# Design review: a minibinder against a HEPN domain protein

The target is a HEPN domain-containing protein from Pseudonocardiaceae.

Target sequence: MRRRKDTRGDLARRLKALVDLVDQAILAQPDAESVIADCCRPGDASAAVARRGGRIISEYAYLHESAVELLGDEGPGTLPQRVIELLMYHAETVDEALKLAFPRFPCATWQGHQHAGLGVPARTLREARVALEMWIGELADD

Starting binder sequence: SRSDEELKKIVDELLNGNGKPPRKLVKENPPEFMSRLKEAVKKEGDDENAIIDAILRIIVELAS

In silico complex, binder last:
Amino acid sequence: MRRRKDTRGDLARRLKALVDLVDQAILAQPDAESVIADCCRPGDASAAVARRGGRIISEYAYLHESAVELLGDEGPGTLPQRVIELLMYHAETVDEALKLAFPRFPCATWQGHQHAGLGVPARTLREARVALEMWIGELADD
Amino acid sequence: SRSDEELKKIVDELLNGNGKPPRKLVKENPPEFMSRLKEAVKKEGDDENAIIDAILRIIVELAS
């Protein structure tokens, strides 16, 4: 039975693919922040905000699923597992903002809600990218 | 709260992933790294994800 990490070359290729997914996630962060900010404005949020938010949620969900395929068998407390969790956090955070802006029950007046945006986890994802590159470099050096 | 040994174990698991290559920052184990990590744990909390996030931040800060 073949193990998933039976060569350093296989691990390095999967880590490089993970870095590519993380780069796409980081590139999408400004759009995610913009949607969250739009969800927090007073007044009814537009259908265009819901459509943009839905596309961003779908993108982060796809990146999360792809990361699980690449390195989902790494144990808890590992760098790939933390990256996987951070990708899902981005999808959940945008989804949470949309749910606040488009509640299931009619409201008399939407006054806006405070939302801190993606917060520290967005910075953590960027820092995790640096750590992934360091790991890849260590594998290449040996 | 967590001991130095518990913190080192979390660092090893995060950066090594049970892999073979040495980790330069942790292998050198600079006093500054551990001092920063202990301060971050005191300020930001001691759950495992908070500790992991602090480690990543400190690694980037020390590498730059």
């Amino acid at each position: 039975m073949r193990r998933r990490k039976d060569t350093r070359g296989d691990l390095a290729r999967r880590l490089k693919a993970l870095v590519d997914l993380v780069d796409q996630a980081i590139l999408a962060q400004p759009d995610a922040e913009s949607v969250i900010a739009d969800c927090c404005r007073p007044g009814d949020a537009s259908a265009a905000v819901a459509r943009r938010g839905g596309r961003i949620i779908s993108e982060y969900a796809y990146l999360h699923e792809s990361a699980v395929e690449l390195l989902g068998d790494e144990g808890p407390g590992t760098l790939p597992q933390r990256v996987i969790e951070l990708l899902m956090y981005h999808a959940e955070t945008v989804d949470e903002a949309l749910k606040l802006a488009f509640p299931r029950f009619p409201c008399a007046t939407w006054q806006g809600h405070q939302h801190a945006g993606l917060g520290v986890p967005a910075r953590t994802l960027r820092e995790a990218r640096v750590a992934l590159e360091m790991w890849i470099g260590e594998l290449a050096d040996d | 709260s967590r001991s130095d040994e518990e913190l080192k174990k979390i660092v090893d698991e995060l950066l090594n992933g049970n892999g073979k290559p040495p980790r330069k920052l942790v292998k050198e184990n600079p006093p500054e790294f551990m001092s920063r990590l202990k301060e971050a744990v005191k300020k930001e909390g001691d759950d495992e994800n908070a500790i992991i996030d602090a480690i990543l931040r400190i690694i980037v800060e020390l590498a730059s």

None of these binders has been made or tested, so every structure and binding effect here is a computed prediction.

## 1. Positions 49 and 57

The first mutant changes the starting binder from N to E at position 49 and R to K at position 57, and is predicted to bind worse. Both sit on helix 4. Binder N49 hydrogen-bonds to target E85, whereas E49 forms a salt bridge with target R82 but brings a negative charge close to E85. Binder K57, like the arginine, rests against target E127 near the positive R123. Repulsion from E85 may contribute, though the replacements are not separated. The starting design remains the running best.

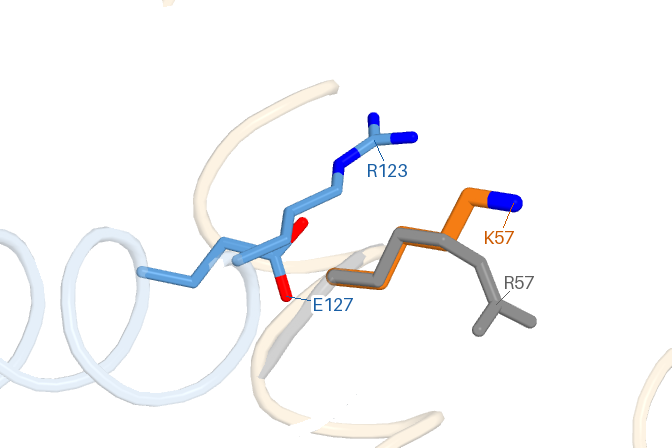
R to K at position 57 beside target R123 and E127, with the old side chain gray, the new one orange and target residues blue. Each close-up shows one of several predicted models, with close polar atoms joined by dashes; only those that persist from model to model count as bonds in the text.

## 2. Positions 24 and 57

With K to E at position 24 and R to E at position 57, the predicted effect is negative. Binder K24, on helix 2, only grazes target E138, and E24 makes no lasting contact. Binder E57 gains a salt bridge with target R123 but lies against the acidic E127. With opposite target charges side by side, reversing the binder's charge probably trades one repulsion for another. Neither replacement is kept.

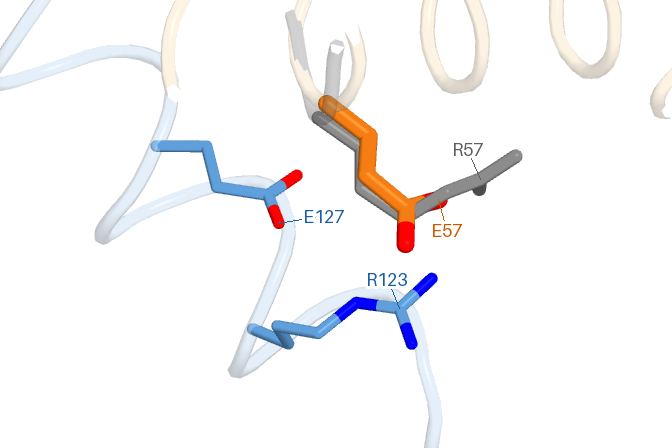
R to E at position 57, with target R123 and E127.

## 3. Positions 21 and 23

This mutant combines P to R at position 21 with R to N at position 23, and is predicted to bind better. Both lie in a binder loop. P21 only brushes target R8, E138 and L139, while R21 forms a salt bridge with target D142. Position 23 stays in marginal contact with target E138, and the binder shifts on the target. The gain could reflect the relocated positive charge or a loop freed from proline's constraint. Both replacements enter the running best.

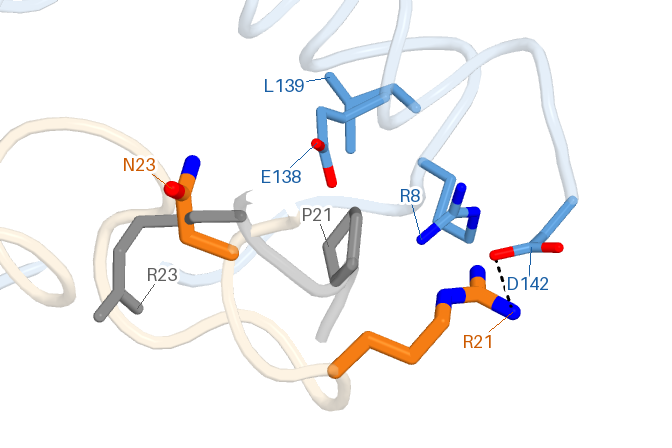
P to R at position 21 and R to N at position 23, with target R8, E138, L139 and D142.

## 4. Position 60

Changing V to I at position 60 has a negative predicted effect. Either side chain on binder helix 4 sits against target E127 and V130, so the contacts do not explain the loss. The site may simply suit the smaller valine, which is retained.

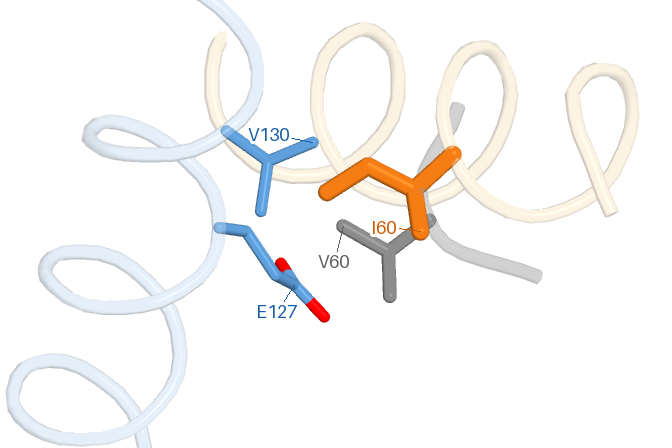
V to I at position 60, with target E127 and V130.

## 5. Position 56

The mutant with L to F at position 56 is predicted to bind far worse. Binder L56, on helix 4, nestles against target L79 and A128. Phenylalanine touches these too and reaches target R82, T124, E127 and A131, while the binder moves and its I59 meets A131. The added contacts probably reflect a ring too bulky for the site, forcing the helix out of a better position. Leucine stays.

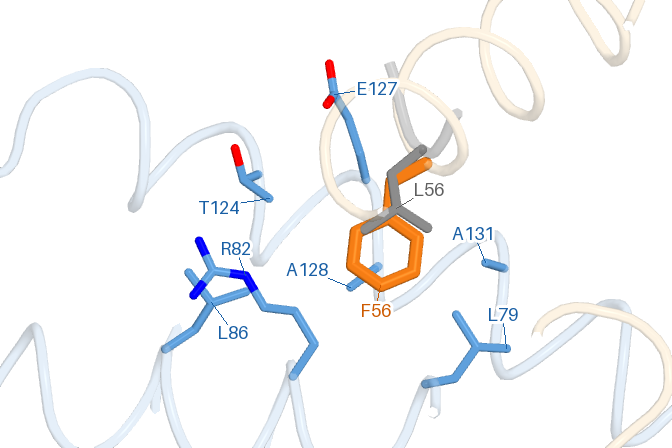
L to F at position 56, among target L79, R82, T124, E127, A128 and A131.

## 6. Positions 24 and 56

Pairing K to E at position 24 with L to W at position 56 gives a strongly negative predicted effect. In the running best, binder K24 now forms a salt bridge with target D141, and L56 still meets target L79 and A128. The mutant cannot be placed reliably on the target, so its contacts are unknown. An oversized tryptophan and an acid facing D141 are both plausible causes, and both are discarded.

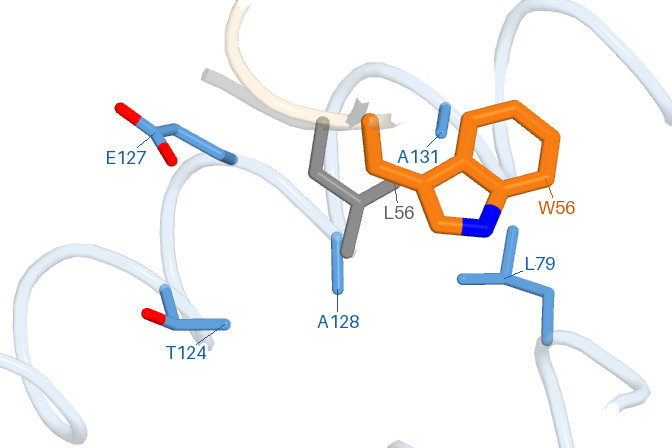
L to W at position 56, with target L79, T124, E127, A128 and A131.

## 7. Position 18

After a replacement of N to L at position 18, the design is predicted to bind worse. The loop asparagine has no stable partner on the target. Leucine reaches target L79, the binding arrangement shifts, and binder P22 comes against target M134. These hydrophobic contacts look attractive, but making them may distort the loop or disturb the fit elsewhere. The running best keeps N18.

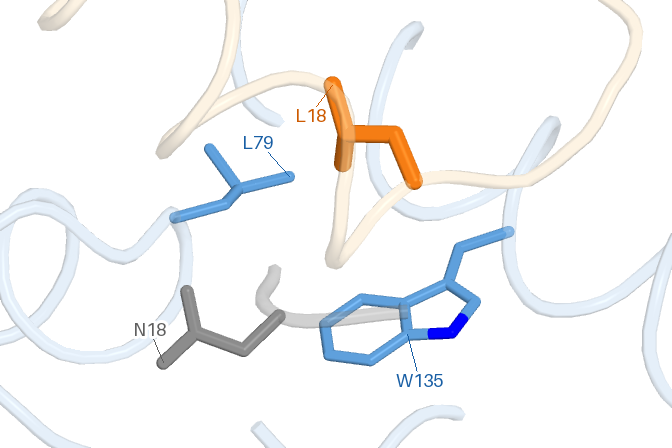
N to L at position 18, with target L79 and W135 and the old binder laid onto the new pose.

## 8. Positions 13 and 49

For E to K at position 13 together with N to L at position 49, the predicted effect is positive. The partners are unchanged: position 13, on helix 1, lies against target G77, and position 49 against target R82. The contacts therefore offer no clear explanation. Leucine may better suit the hydrocarbon stretch of R82, and removing an acid at 13 may also help. The pair is carried forward as the running best.

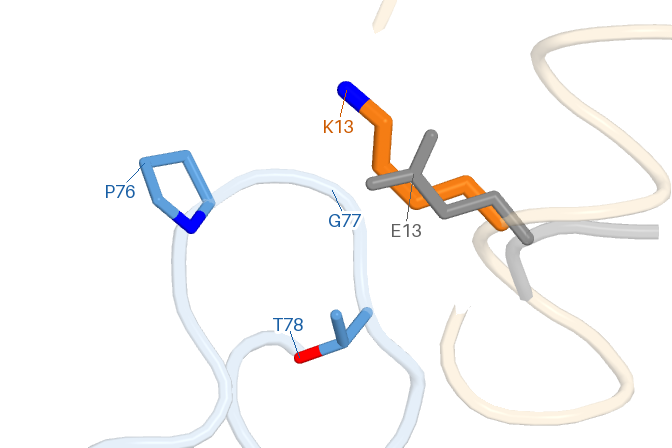
E to K at position 13, with target P76, G77 and T78.

## 9. Positions 25 and 53

This mutant carries L to F at position 25 and D to I at position 53, and is predicted to bind much worse. Beforehand, binder L25 on helix 2 touches target M134, while D53 on helix 4 forms a salt bridge with target R82 and leans on T124. Afterward, no dependable complex emerges. Isoleucine cannot pair with the arginine's charge, and phenylalanine may crowd M134, so either could be responsible. Neither is adopted.

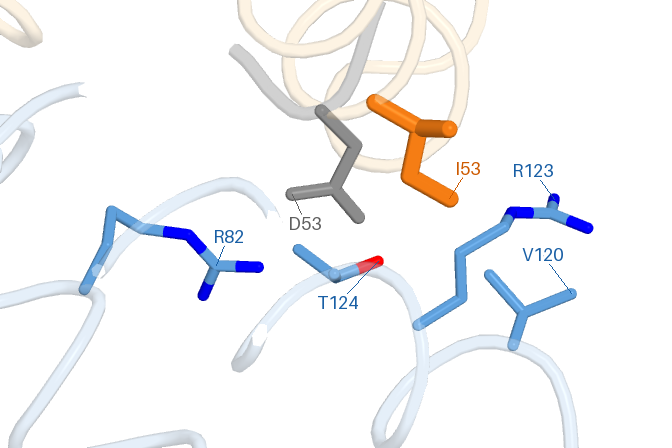
D to I at position 53, with target R82, V120, R123 and T124.

## 10. Positions 13 and 21

Restoring starting residues, K to E at position 13 and R to P at position 21, has a negative predicted effect. Binder K13 rests on target G77, but E13 only skims the P76 to T78 loop. Binder P21 gives up the salt bridge with target D142 and settles against L139, while binder K20 picks up target L11. At least one of K13 and R21 appears preferable to the original residue, and both stay.

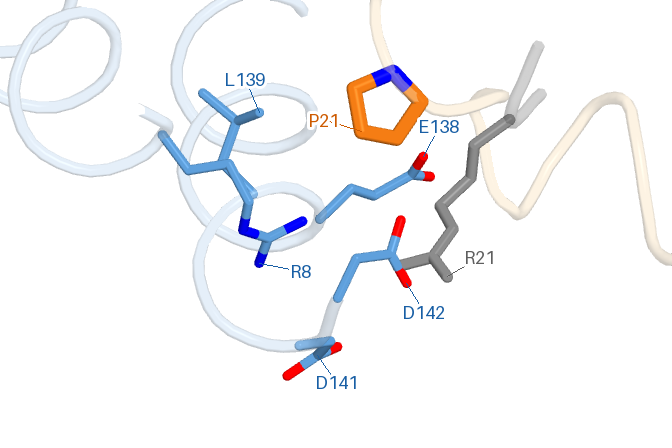
R to P at position 21, with target R8, E138, L139, D141 and D142.

## 11. Position 13

With K to Q at position 13, predicted binding is about the same. Glutamine preserves the contact with target G77 and adds a hydrogen bond to the backbone of target P76, without net benefit. A positive charge thus seems unnecessary here. The running best retains K13.

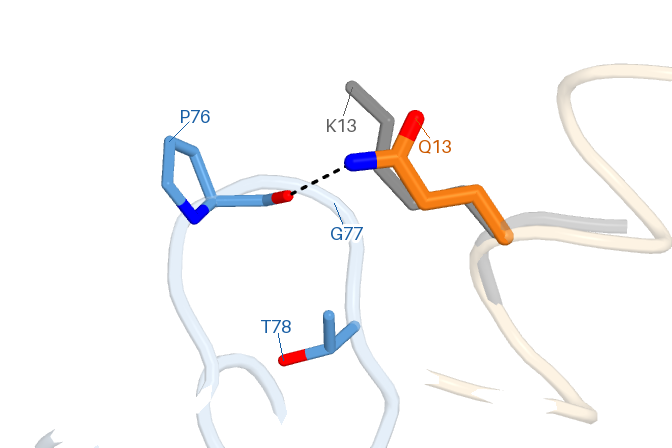
K to Q at position 13, with target P76, G77 and T78.

## 12. Position 21

The predicted effect of R to K at position 21 is roughly neutral. Lysine remains near the like charge of target R8 and loses arginine's packing and salt bridge with target D142. That bridge therefore looks dispensable, and any advantage at this position may come from general positive charge or the absence of proline. R21 stays.

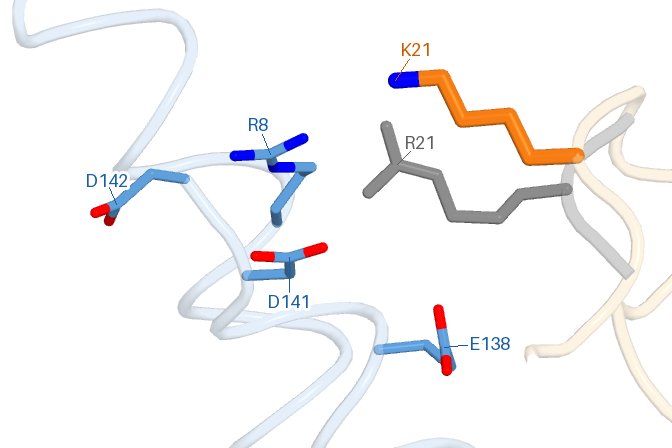
R to K at position 21, with target R8, E138, D141 and D142.

## 13. Positions 53 and 56

Combining D to K at position 53 with L to W at position 56 yields a mutant predicted to bind far worse. Binder D53 normally pairs with target R82, and L56 fits against target L79 and A128, but the mutant's placement is too uncertain to assign contacts. Lysine would plausibly repel R82 while tryptophan overfills the neighboring site. The running best is unchanged.

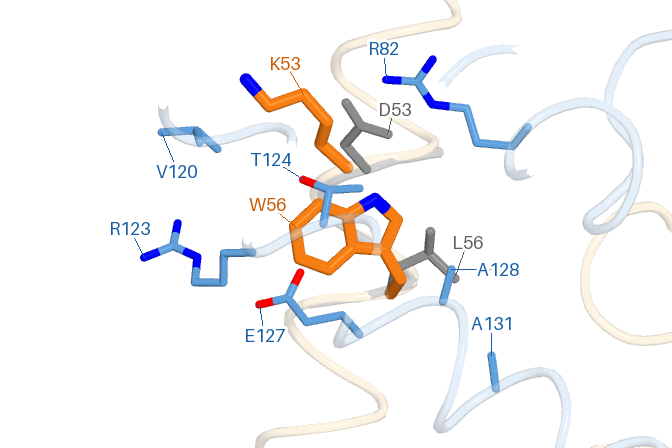
D to K at position 53 and L to W at position 56, laid onto the earlier design's pose near target R82, R123, T124, E127 and A128.

## 14. Positions 13 and 56

For K to L at position 13 plus L to F at position 56, the predicted effect is strongly negative. Binder L13 still touches target G77, while F56 spreads beyond target L79 and A128 to T124, E127 and A131. The binder repositions: its D53 loses the salt bridge with target R82, its E48 forms one instead, and its L49 moves from R82 to target V120. Phenylalanine is the likely cause, since it produces a large loss alone in mutant 5. Both replacements are dropped.

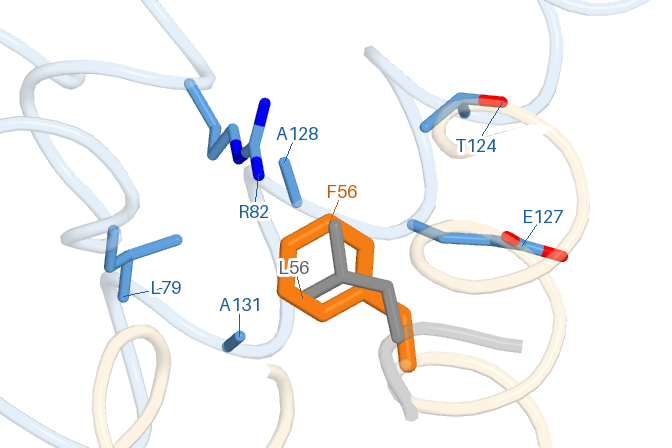
L to F at position 56, with target L79, R82, T124, E127, A128 and A131.

## 15. Position 16

The mutant with N to G at position 16 is predicted to bind better. This loop residue makes only glancing contact with target W135, before and after. Elsewhere, binder I52 gains contact with target G77, and binder L25 leaves target M134. Glycine permits backbone angles that other residues disfavor, so it may let the loop after helix 1 settle more comfortably. G16 joins the running best.

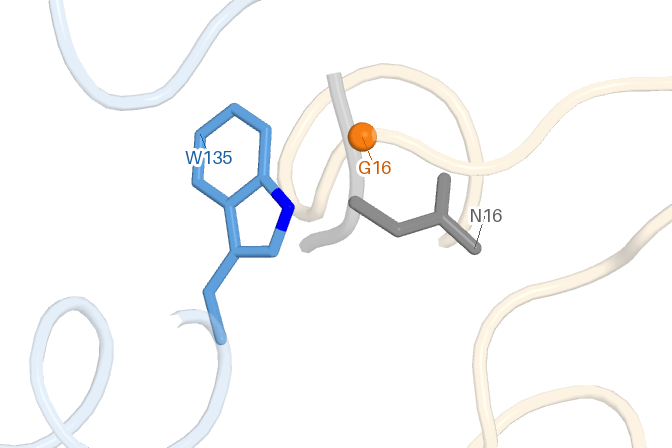
N to G at position 16, with target W135.

## 16. Positions 56 and 60

Introducing L to E at position 56 and V to N at position 60 has a large negative predicted effect. Binder L56 covers target L79 and A128, and V60 lies against target E127 and V130. With polar side chains at both positions, the binder finds no well-defined placement. The likely cost is lost hydrophobic packing, along with stripping water from polar groups. Neither replacement is retained.

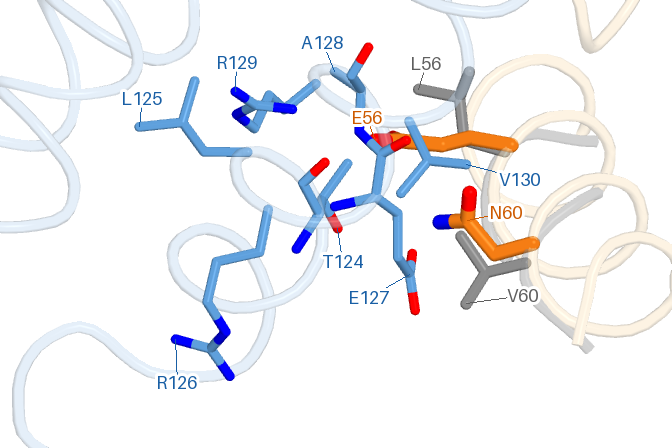
L to E at position 56 and V to N at position 60, laid onto the earlier design's pose beside target T124 through V130.

## 17. Positions 15 and 56

With L to A at position 15 and L to E at position 56, the design is predicted to bind much worse. Binder L15, on helix 1, touches target M134 in the running best, but the mutant gives no trustworthy complex to compare. Alanine may be too short to reach M134, and glutamate is a poor chemical match for target L79 and A128. Their shares of the loss are unresolved, and both leucines stay.

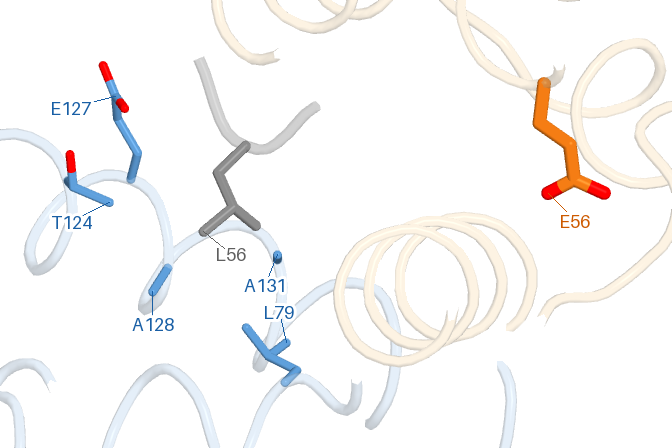
L to E at position 56, laid onto the earlier design's pose with target L79, T124, E127, A128 and A131.

## The best design

Mutant 15 is the best overall, with a confidently modelled interface, and is predicted to bind far better than the start. It carries E to K at position 13, N to G at position 16, P to R at position 21, R to N at position 23 and N to L at position 49.

Final binder sequence: SRSDEELKKIVDKLLGGNGKRPNKLVKENPPEFMSRLKEAVKKEGDDELAIIDAILRIIVELAS

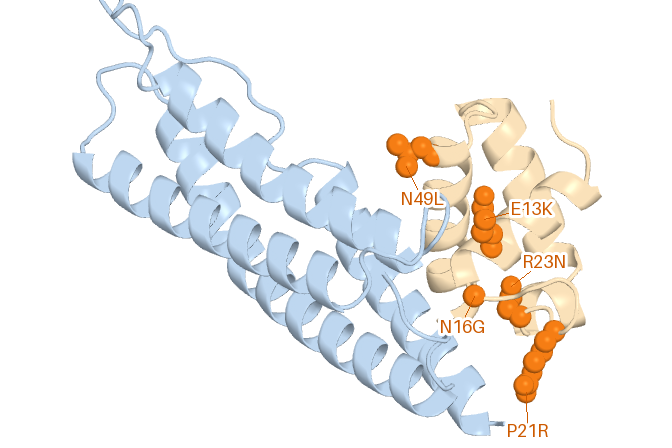
The final complex, with the target pale blue, the binder pale orange and side chains that differ from the start as orange spheres.

## What this target wants from a binder

The predictions favor modestly sized hydrophobic side chains along binder helix 4: L56 against target L79 and A128, and V60 against target E127 and V130. Around target R82, the favored design supplies an acid, D53, alongside the nonpolar L49 and I52, although the evidence at 49 and 53 comes only from paired replacements. Binder L14 packs against target T78 and L79 and makes backbone hydrogen bonds to G77 and L79, while binder L15 and I59 cover target M134. The roles of L14, I52 and I59 rest on the modelled structure alone.

Away from helix 4, the predictions favor glycine at binder position 16 and accept lysine or glutamine at 13 and arginine or lysine at 21. Arginine remains the default at 57, where the alternatives appear only in paired mutants predicted to bind worse.

Above all, the predictions argue against an aromatic or acidic residue at binder position 56. They also disfavor isoleucine at 60, leucine at 18 and, less certainly, losing the acid at 53 or placing one at 13, 24 or 49. Extra contacts alone are a poor guide to predicted binding here, especially when they come from enlarging a side chain that already fits.